A protein surface that mixes exposed aromatic rings with charged side chains poses a double problem: a binder must cover the nonpolar groups without stranding the charges away from water or a partner. The site considered here, on a MarR family DNA-binding transcriptional regulator from Pseudomonadota, was of this kind. All structures and effects on binding described below were predicted by computation, and none was measured.

The target had this sequence: MKAKRYHLPYLEDVRNRRHVCFSEQLRSANRSITKLYNEYLGGTDIGIAQFSLLIRLYYFGEVKMSRLARALETERTTVARNVQLLERSGHLEVVAGEDARHRLVRLTPKGFASLEKALPHWRRAQDDLLKHLGPAQWDALFKGLRVLAELERLQDGGPGAAAPQASSGRKKKASG

The starting design was a minibinder of 65 residues: MRKLTLREELLYLGDAFGSGEDERADWYRDDGLSDDEARREARRWFARRRAELRAESEKVERERR

Here is the predicted structure of the unmutated complex.
Amino acid sequence: MKAKRYHLPYLEDVRNRRHVCFSEQLRSANRSITKLYNEYLGGTDIGIAQFSLLIRLYYFGEVKMSRLARALETERTTVARNVQLLERSGHLEVVAGEDARHRLVRLTPKGFASLEKALPHWRRAQDDLLKHLGPAQWDALFKGLRVLAELERLQDGGPGAAAPQASSGRKKKASG
Amino acid sequence: MRKLTLREELLYLGDAFGSGEDERADWYRDDGLSDDEARREARRWFARRRAELRAESEKVERERR
Repeated sequence: MKAKRYHLPYLEDVRNRRHVCFSEQLRSANRSITKLYNEYLGGTDIGIAQFSLLIRLYYFGEVKMSRLARALETERTTVARNVQLLERSGHLEVVAGEDARHRLVRLTPKGFASLEKALPHWRRAQDDLLKHLGPAQWDALFKGLRVLAELERLQDGGPGAAAPQASSGRKKKASG
Repeated sequence: MRKLTLREELLYLGDAFGSGEDERADWYRDDGLSDDEARREARRWFARRRAELRAESEKVERERR
């Protein structure tokens, strides 16, 4: 019995590399950008993930762990791990809030000094990436990334969504 | 265009990283303020926060000398 050949309509797009898996490409790009920024920050005591966390504390002041995780758009356990590491190194403090069960996170003087030291290195990474991509590609990528970051709104149409598949106009005469 | 100090640059970048006034306004809306009230309170809070950070930056620069 001979194996059947299956027609794969997307095969030419895959072979031409126009429609490779976005999830794979995004994951690869994230690893590359993270490595690049960490190399620029290599002369400092913090990496890009820590820079991103500490600059939010600089701007917000004291903040609950849950709100910090939401602002960083990442899992609570990942934020908790990074907060623990930064607390041990003296870059931030965890203090009790008005409710003893709430923990507030805030920047220390050492954390601020690390931000100041890291900022010129981060700026060079930004500037060099912009030179590499050029302004048009830079802008297009940011627009695309913003769209991708908001895809959760597509999931808000789950069960009970008000727009049923057969909205009145096209169901005319139930031809279908 | 005036050259920014590193501390002034951090003030501008904080909003770019941290959602700034929009996120603070969401906190106030969660507390029951109307949209207009939440925005006004968020703007007031951040104006105070920026003043605090500017004063702290100026103090640190004087003490380094």

In the starting model, the binder's first helix laid Leu6, Leu10, Leu13 and Phe17 against a nonpolar target surface that included Ile55, Leu119 and Trp122. Trp27, on the second helix, met the target's Val63 and Arg67, while the third helix covered the target's aromatic run of Tyr58, Tyr59 and Phe60. A script chose the edits and applied them to the best design so far, here called the parent sequence.

The first variant, E23Q/D30E, left predicted binding about the same. On the second helix, Glu23 had only grazed the target's Arg67 and Ala71, whereas the neutral glutamine rested against its Phe60 and Ala71. The longer acid at position 30 reached a salt bridge with target Arg70. These added contacts brought no clear benefit, and the parent sequence was retained.

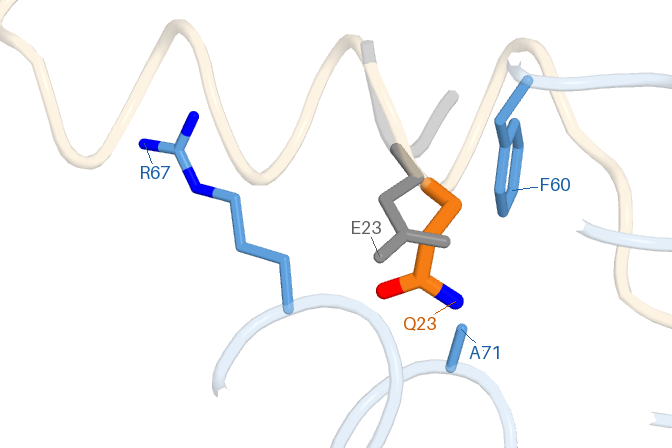
E23Q is shown near target Phe60, Arg67 and Ala71, with the old side chain gray, the new one orange and the target's residues blue. The close-ups each come from a single predicted structure, whose polar contacts are dashed; the discussion ignores those that don't recur across predictions.

E23D/L53Y underperformed in silico. The variant could not be placed reliably on the target, so its contacts were unknown. Binder Leu53, on the third helix, had leaned on target Tyr58, where a bulkier tyrosine may have fitted poorly, although the shortened acid at position 23 could also have contributed.

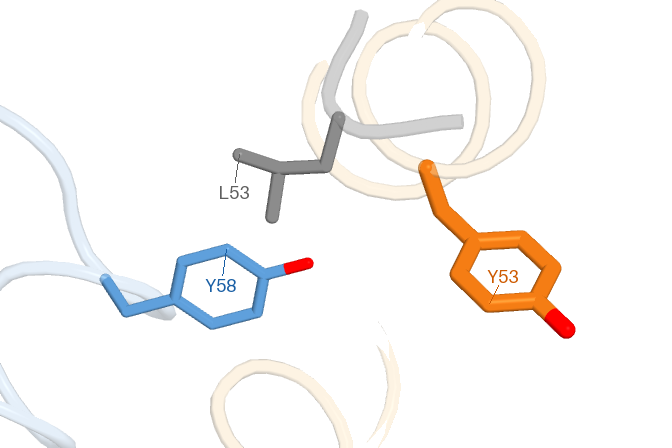
L53Y is shown beside target Tyr58, with the variant laid onto the parent's pose.

R49I/L53A was expected neither to help nor to hurt. Isoleucine could not make the hydrogen bonds that binder Arg49 had donated to the backbone of target Tyr58 and Tyr59, and Ala53 fell short of Tyr58. Meanwhile the binder's Arg24 and Trp27 gained contacts with target Phe60, perhaps offsetting these third-helix losses. Neither edit was kept.

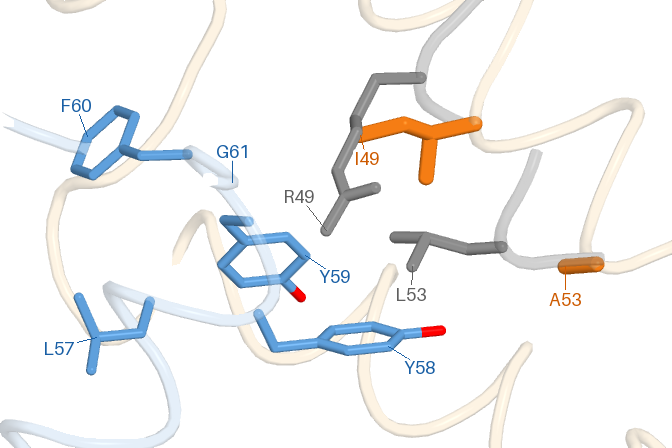
R49I/L53A is shown along the target segment from Leu57 to Gly61.

G18S/E23Q gave a predicted gain and became the parent sequence. Ser18, at the end of the first helix, settled against target Phe60, which glycine had hardly reached, and the binder's Gln23 and Trp27 joined it there. Fuller enclosure of that ring by uncharged groups plausibly explained the result. E23Q had already appeared without benefit, which pointed toward the serine, though neither edit was tested alone.

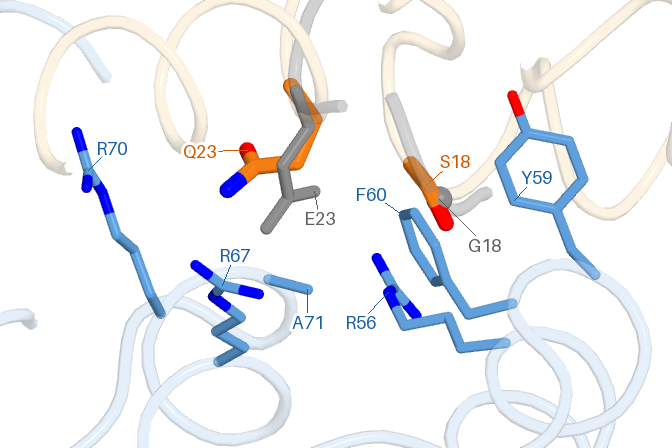
G18S/E23Q is shown with target residues including Arg56, Phe60 and Ala71.

With D30E/F46K, predicted binding was stronger, and both edits were carried forward. Binder Asp30 had by now paired with target Arg70, and glutamate, longer by a methylene group, engaged Arg67 as well. On the third helix, Lys46 largely gave up the phenylalanine's contact with target Tyr59. Better charge pairing was a possible cause, but D30E had also been part of the neutral first variant, so the lysine or the changed surroundings may have mattered.

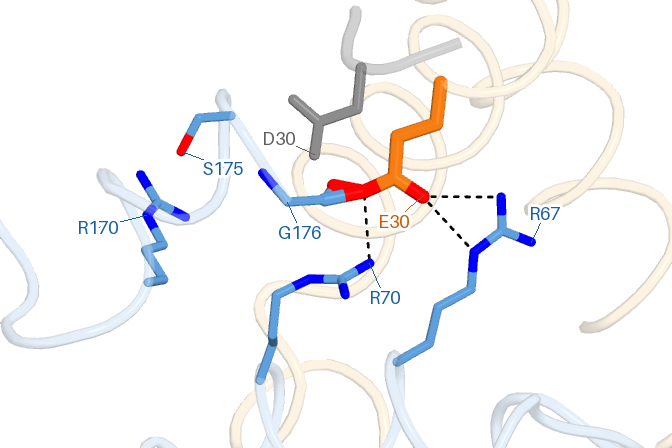
D30E is shown with target residues including Arg67 and Arg70.

G14A/G20T was expected to be a weaker binder. Both glycines had lain at the edge of contact. Ala14, on the first helix, now pressed on target Ile55, Tyr58 and Tyr59, and Thr20, on the second, met Tyr59 and Phe60, but binder Gln23 left Phe60. The added side chains may have crowded a region that fitted better without them.

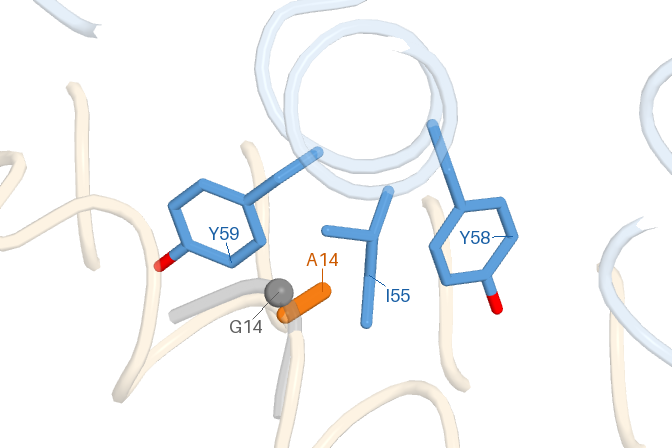
G14A is shown facing target Ile55, Tyr58 and Tyr59.

D26S/D31I produced a large predicted loss. No dependable bound arrangement emerged. Of these second-helix acids, Asp26 had made no lasting target contact, while Asp31 had formed a salt bridge with target Arg67. Removing negative charge beside a basic patch was a reasonable explanation, although an effect on the helix itself could not be excluded.

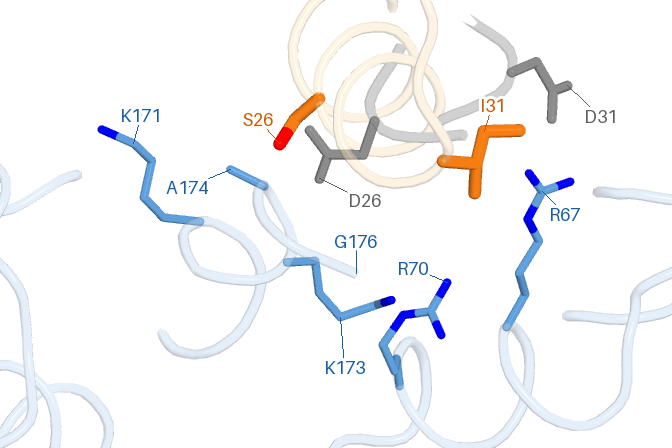
D26S/D31I is shown near target Arg67 and Arg70, with the variant laid onto the parent's pose.

L6V/W45L was expected to hurt. On the first helix, Val6 lay against target Glu116 where leucine had met Leu119, and on the third, Leu45 kept target Phe60 but lost the tryptophan's contact with Tyr59. The binder shifted, drawing its Gln23 away from Phe60. The smaller side chains probably supported the original seating less well.

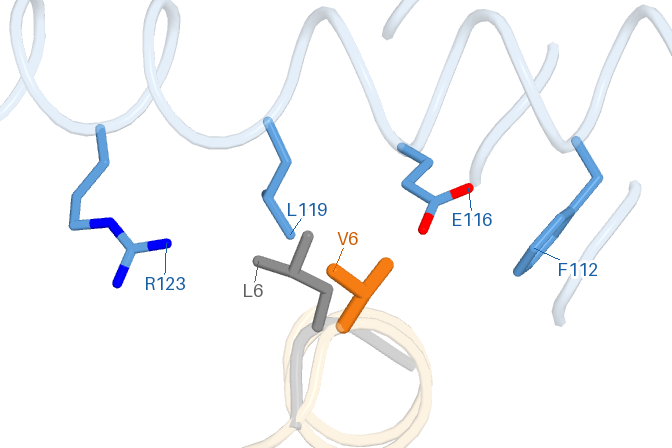
L6V is shown among target Phe112, Glu116, Leu119 and Arg123.

For L13F/R24K, predicted binding was weaker. Phe13, on the first helix, kept the leucine's contact with target Trp122 and added Leu119. Lys24, on the second, lay against target Phe60, which arginine had only brushed. The contacts did not explain the loss.

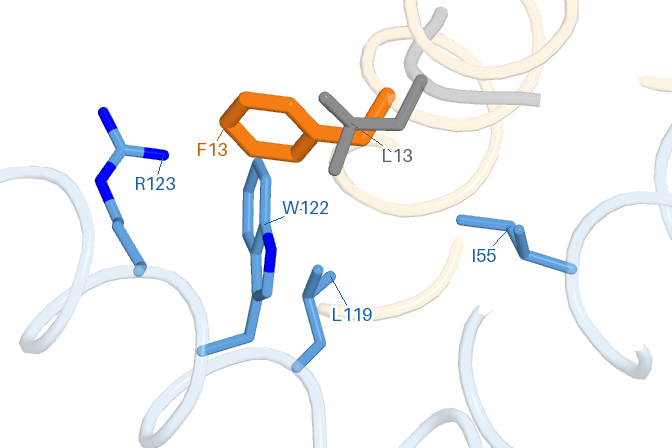
L13F is shown with target Ile55, Leu119, Trp122 and Arg123.

D15E/E30D performed about as well as the parent sequence in silico and was not adopted. Glu15, on the first helix, still touched target Tyr59 but lacked the aspartate's hydrogen bond, and Asp30 held target Arg70 while releasing Arg67. The exact length of these acids therefore seemed to matter little.

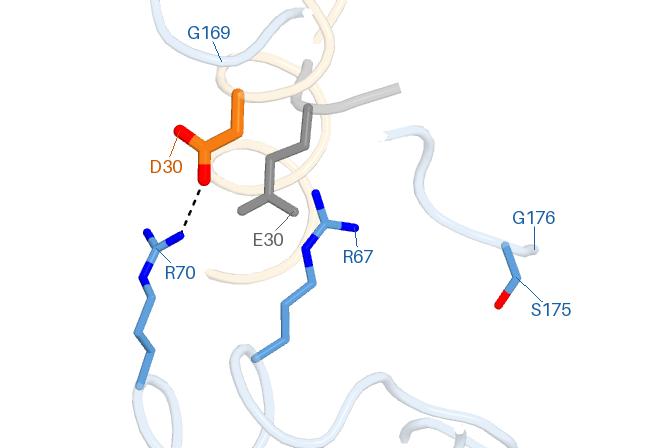
E30D is shown with target residues including Arg67 and Arg70.

W27D/R49Y was expected to be a far weaker binder. Its position on the target was uncertain. Binder Trp27 had spanned target Phe60 and Arg67, offering a broad ring surface that aspartate could not supply, and Arg49 had bonded to the target backbone. Since an earlier variant had tolerated losing Arg49, suspicion fell mainly on W27D, though tyrosine at 49 might have caused difficulties that isoleucine did not.

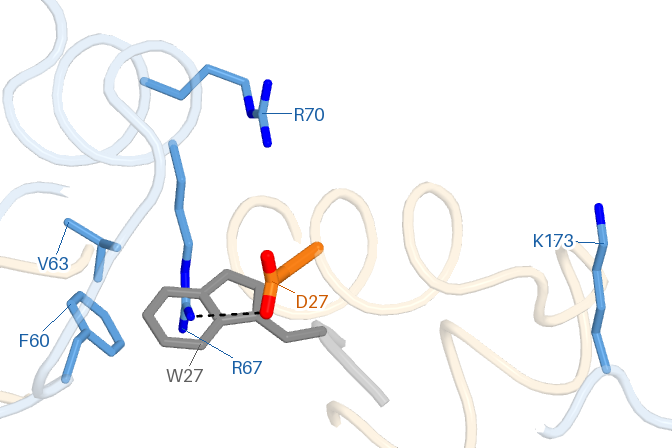
W27D is shown with target residues including Phe60, Val63 and Arg67.

F17I/D31N underperformed severely in silico. The modelling gave no trustworthy complex. Binder Phe17 had sat among target Phe51, Ile55, Arg56 and Trp122, a partly aromatic pocket that a shorter, branched isoleucine would probably fill poorly. Asparagine at 31 also removed the charge that had paired with target Arg67, so either edit could have been responsible.

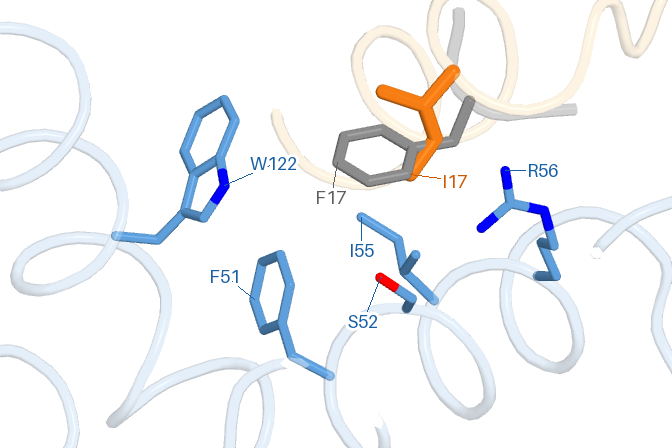
F17I is shown amid target Phe51, Ser52, Ile55, Arg56 and Trp122.

Predicted binding was much weaker for L10K/G14R. Binder Leu10 had been surrounded by target residues including Ile55, Tyr58, Phe112, Leu115 and Leu119, with Gly14 one helical turn away. The variant had no well-defined placement, but burying a lysine charge on that nonpolar surface would be costly, and arginine may have found little room at position 14.

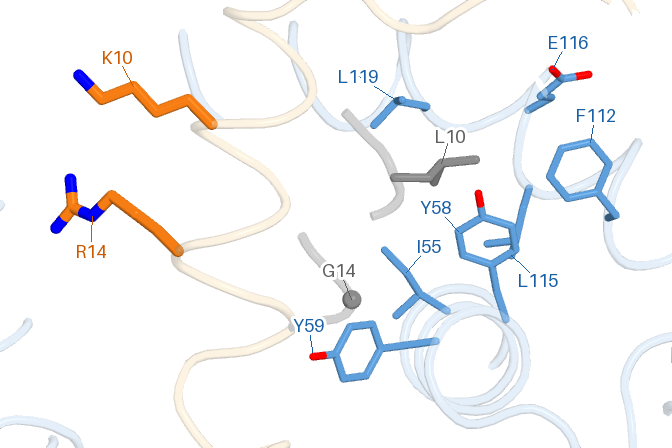
L10K/G14R is shown near target Ile55, Tyr58, Tyr59 and Leu119, with the variant laid onto the parent's pose.

L11V/W27Y brought a predicted loss. Val11, on the first helix, contacted target Tyr58 instead of Tyr59. Tyr27 stayed on target Arg67 but no longer reached Phe60, and binder Asp31 lost its salt bridge to Arg67. The smaller ring seemed an incomplete substitute for tryptophan, although the valine, which favors helices less than leucine does, may have shared the cost.

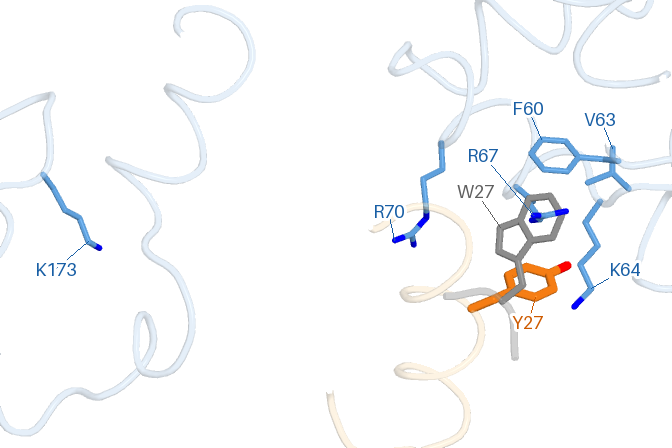
W27Y is shown with target residues including Phe60, Lys64 and Arg67.

E9F/D26L was expected to hurt. On the first helix, Phe9 lay against target Leu119, Trp122 and Arg123, but forfeited the glutamate's salt bridge to that arginine. Leu26, like the aspartate before it, found no steady partner. The extra nonpolar contact apparently did not repay the lost charges or the likely exposure of a leucine.

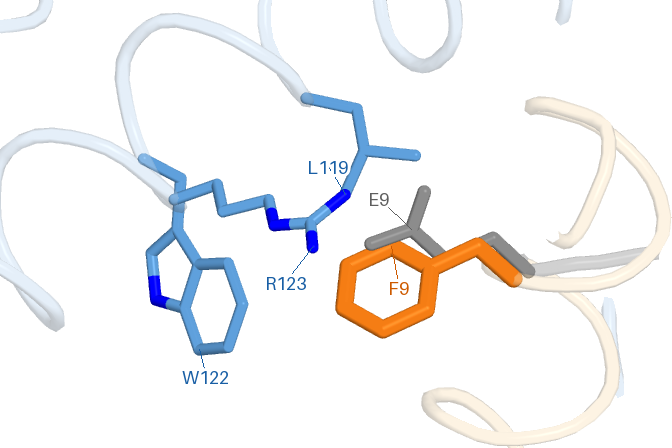
E9F is shown beside target Leu119, Trp122 and Arg123.

L11F/R24K gave a large predicted gain and became the parent sequence. Binder Phe11 contacted target Tyr59, as leucine had, and Lys24 again lay against target Phe60. R24K had underperformed alongside L13F in the same parent, which suggested that Phe11 made the difference, without isolating it. An aromatic ring may have matched the tyrosine better, but the contacts alone did not account for so large a change.

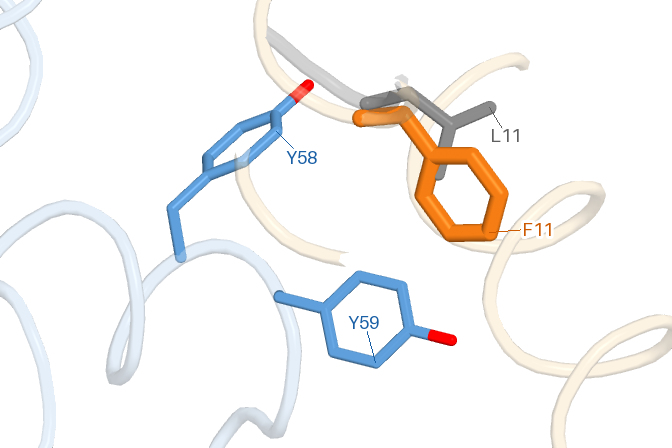
L11F is shown next to target Tyr58 and Tyr59.

G14I/E21Y underperformed in silico. Ile14 pressed against target Arg56 and Tyr59, and Tyr21, on the second helix, reached target Arg153, whereas the glutamate had skimmed Tyr59. Binder Leu10 lost target Ile55, and binder Asp15 lost its hold on Tyr59. Bulk at position 14 may thus have displaced neighboring contacts.

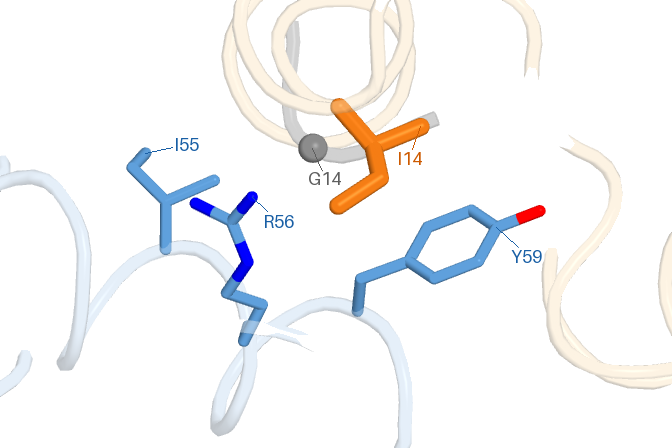
G14I is shown with target Ile55, Arg56 and Tyr59.

The best design overall carried L11F/G18S/E23Q/R24K/D30E/F46K. It was expected to be a far stronger binder than the starting design, and its interface was modelled with confidence.

Its sequence was: MRKLTLREELFYLGDAFSSGEDQKADWYREDGLSDDEARREARRWKARRRAELRAESEKVERERR

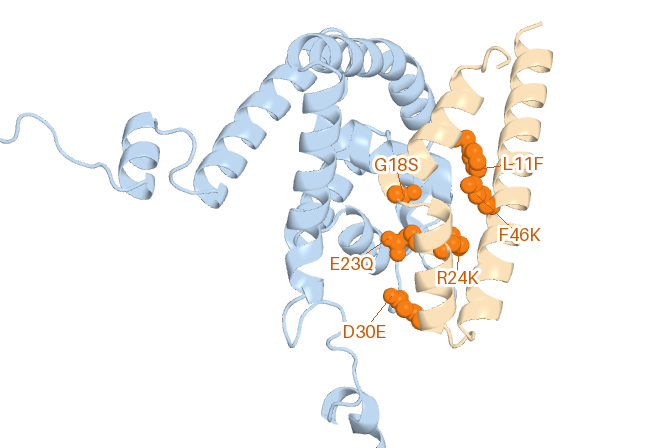
The final complex is shown with the target pale blue, the binder pale orange and the side chains that differ from the start as orange spheres.

Taken together, the predictions favored a binder whose first helix covered the target's nonpolar surface around Ile55, Leu119 and Trp122 with leucines at 6, 10 and 13 and phenylalanine at 17. They also favored close company for the target's exposed rings: an aromatic residue at binder position 11 against Tyr59, and the binder's Ser18, Gln23, Lys24, Trp27 and Trp45 around Phe60. Acids suited the basic margins, with binder Glu9 facing target Arg123 and positions 30 and 31 facing target Arg67 and Arg70. Either acid length seemed acceptable at 15 and 30, and smaller nonpolar residues were tolerated together at 49 and 53.

The predictions disfavored variants that put charge at binder position 10, enlarged Gly14, shrank the aromatic residues at 17, 27 or 45, or removed the acids at 9, 26 or 31. Because the edits came in pairs, each of these preferences remained an inference. Added contact was not enough in itself, and the favored designs fitted more closely around the target's aromatic residues while preserving the nonpolar center and the charge pairs at its edge.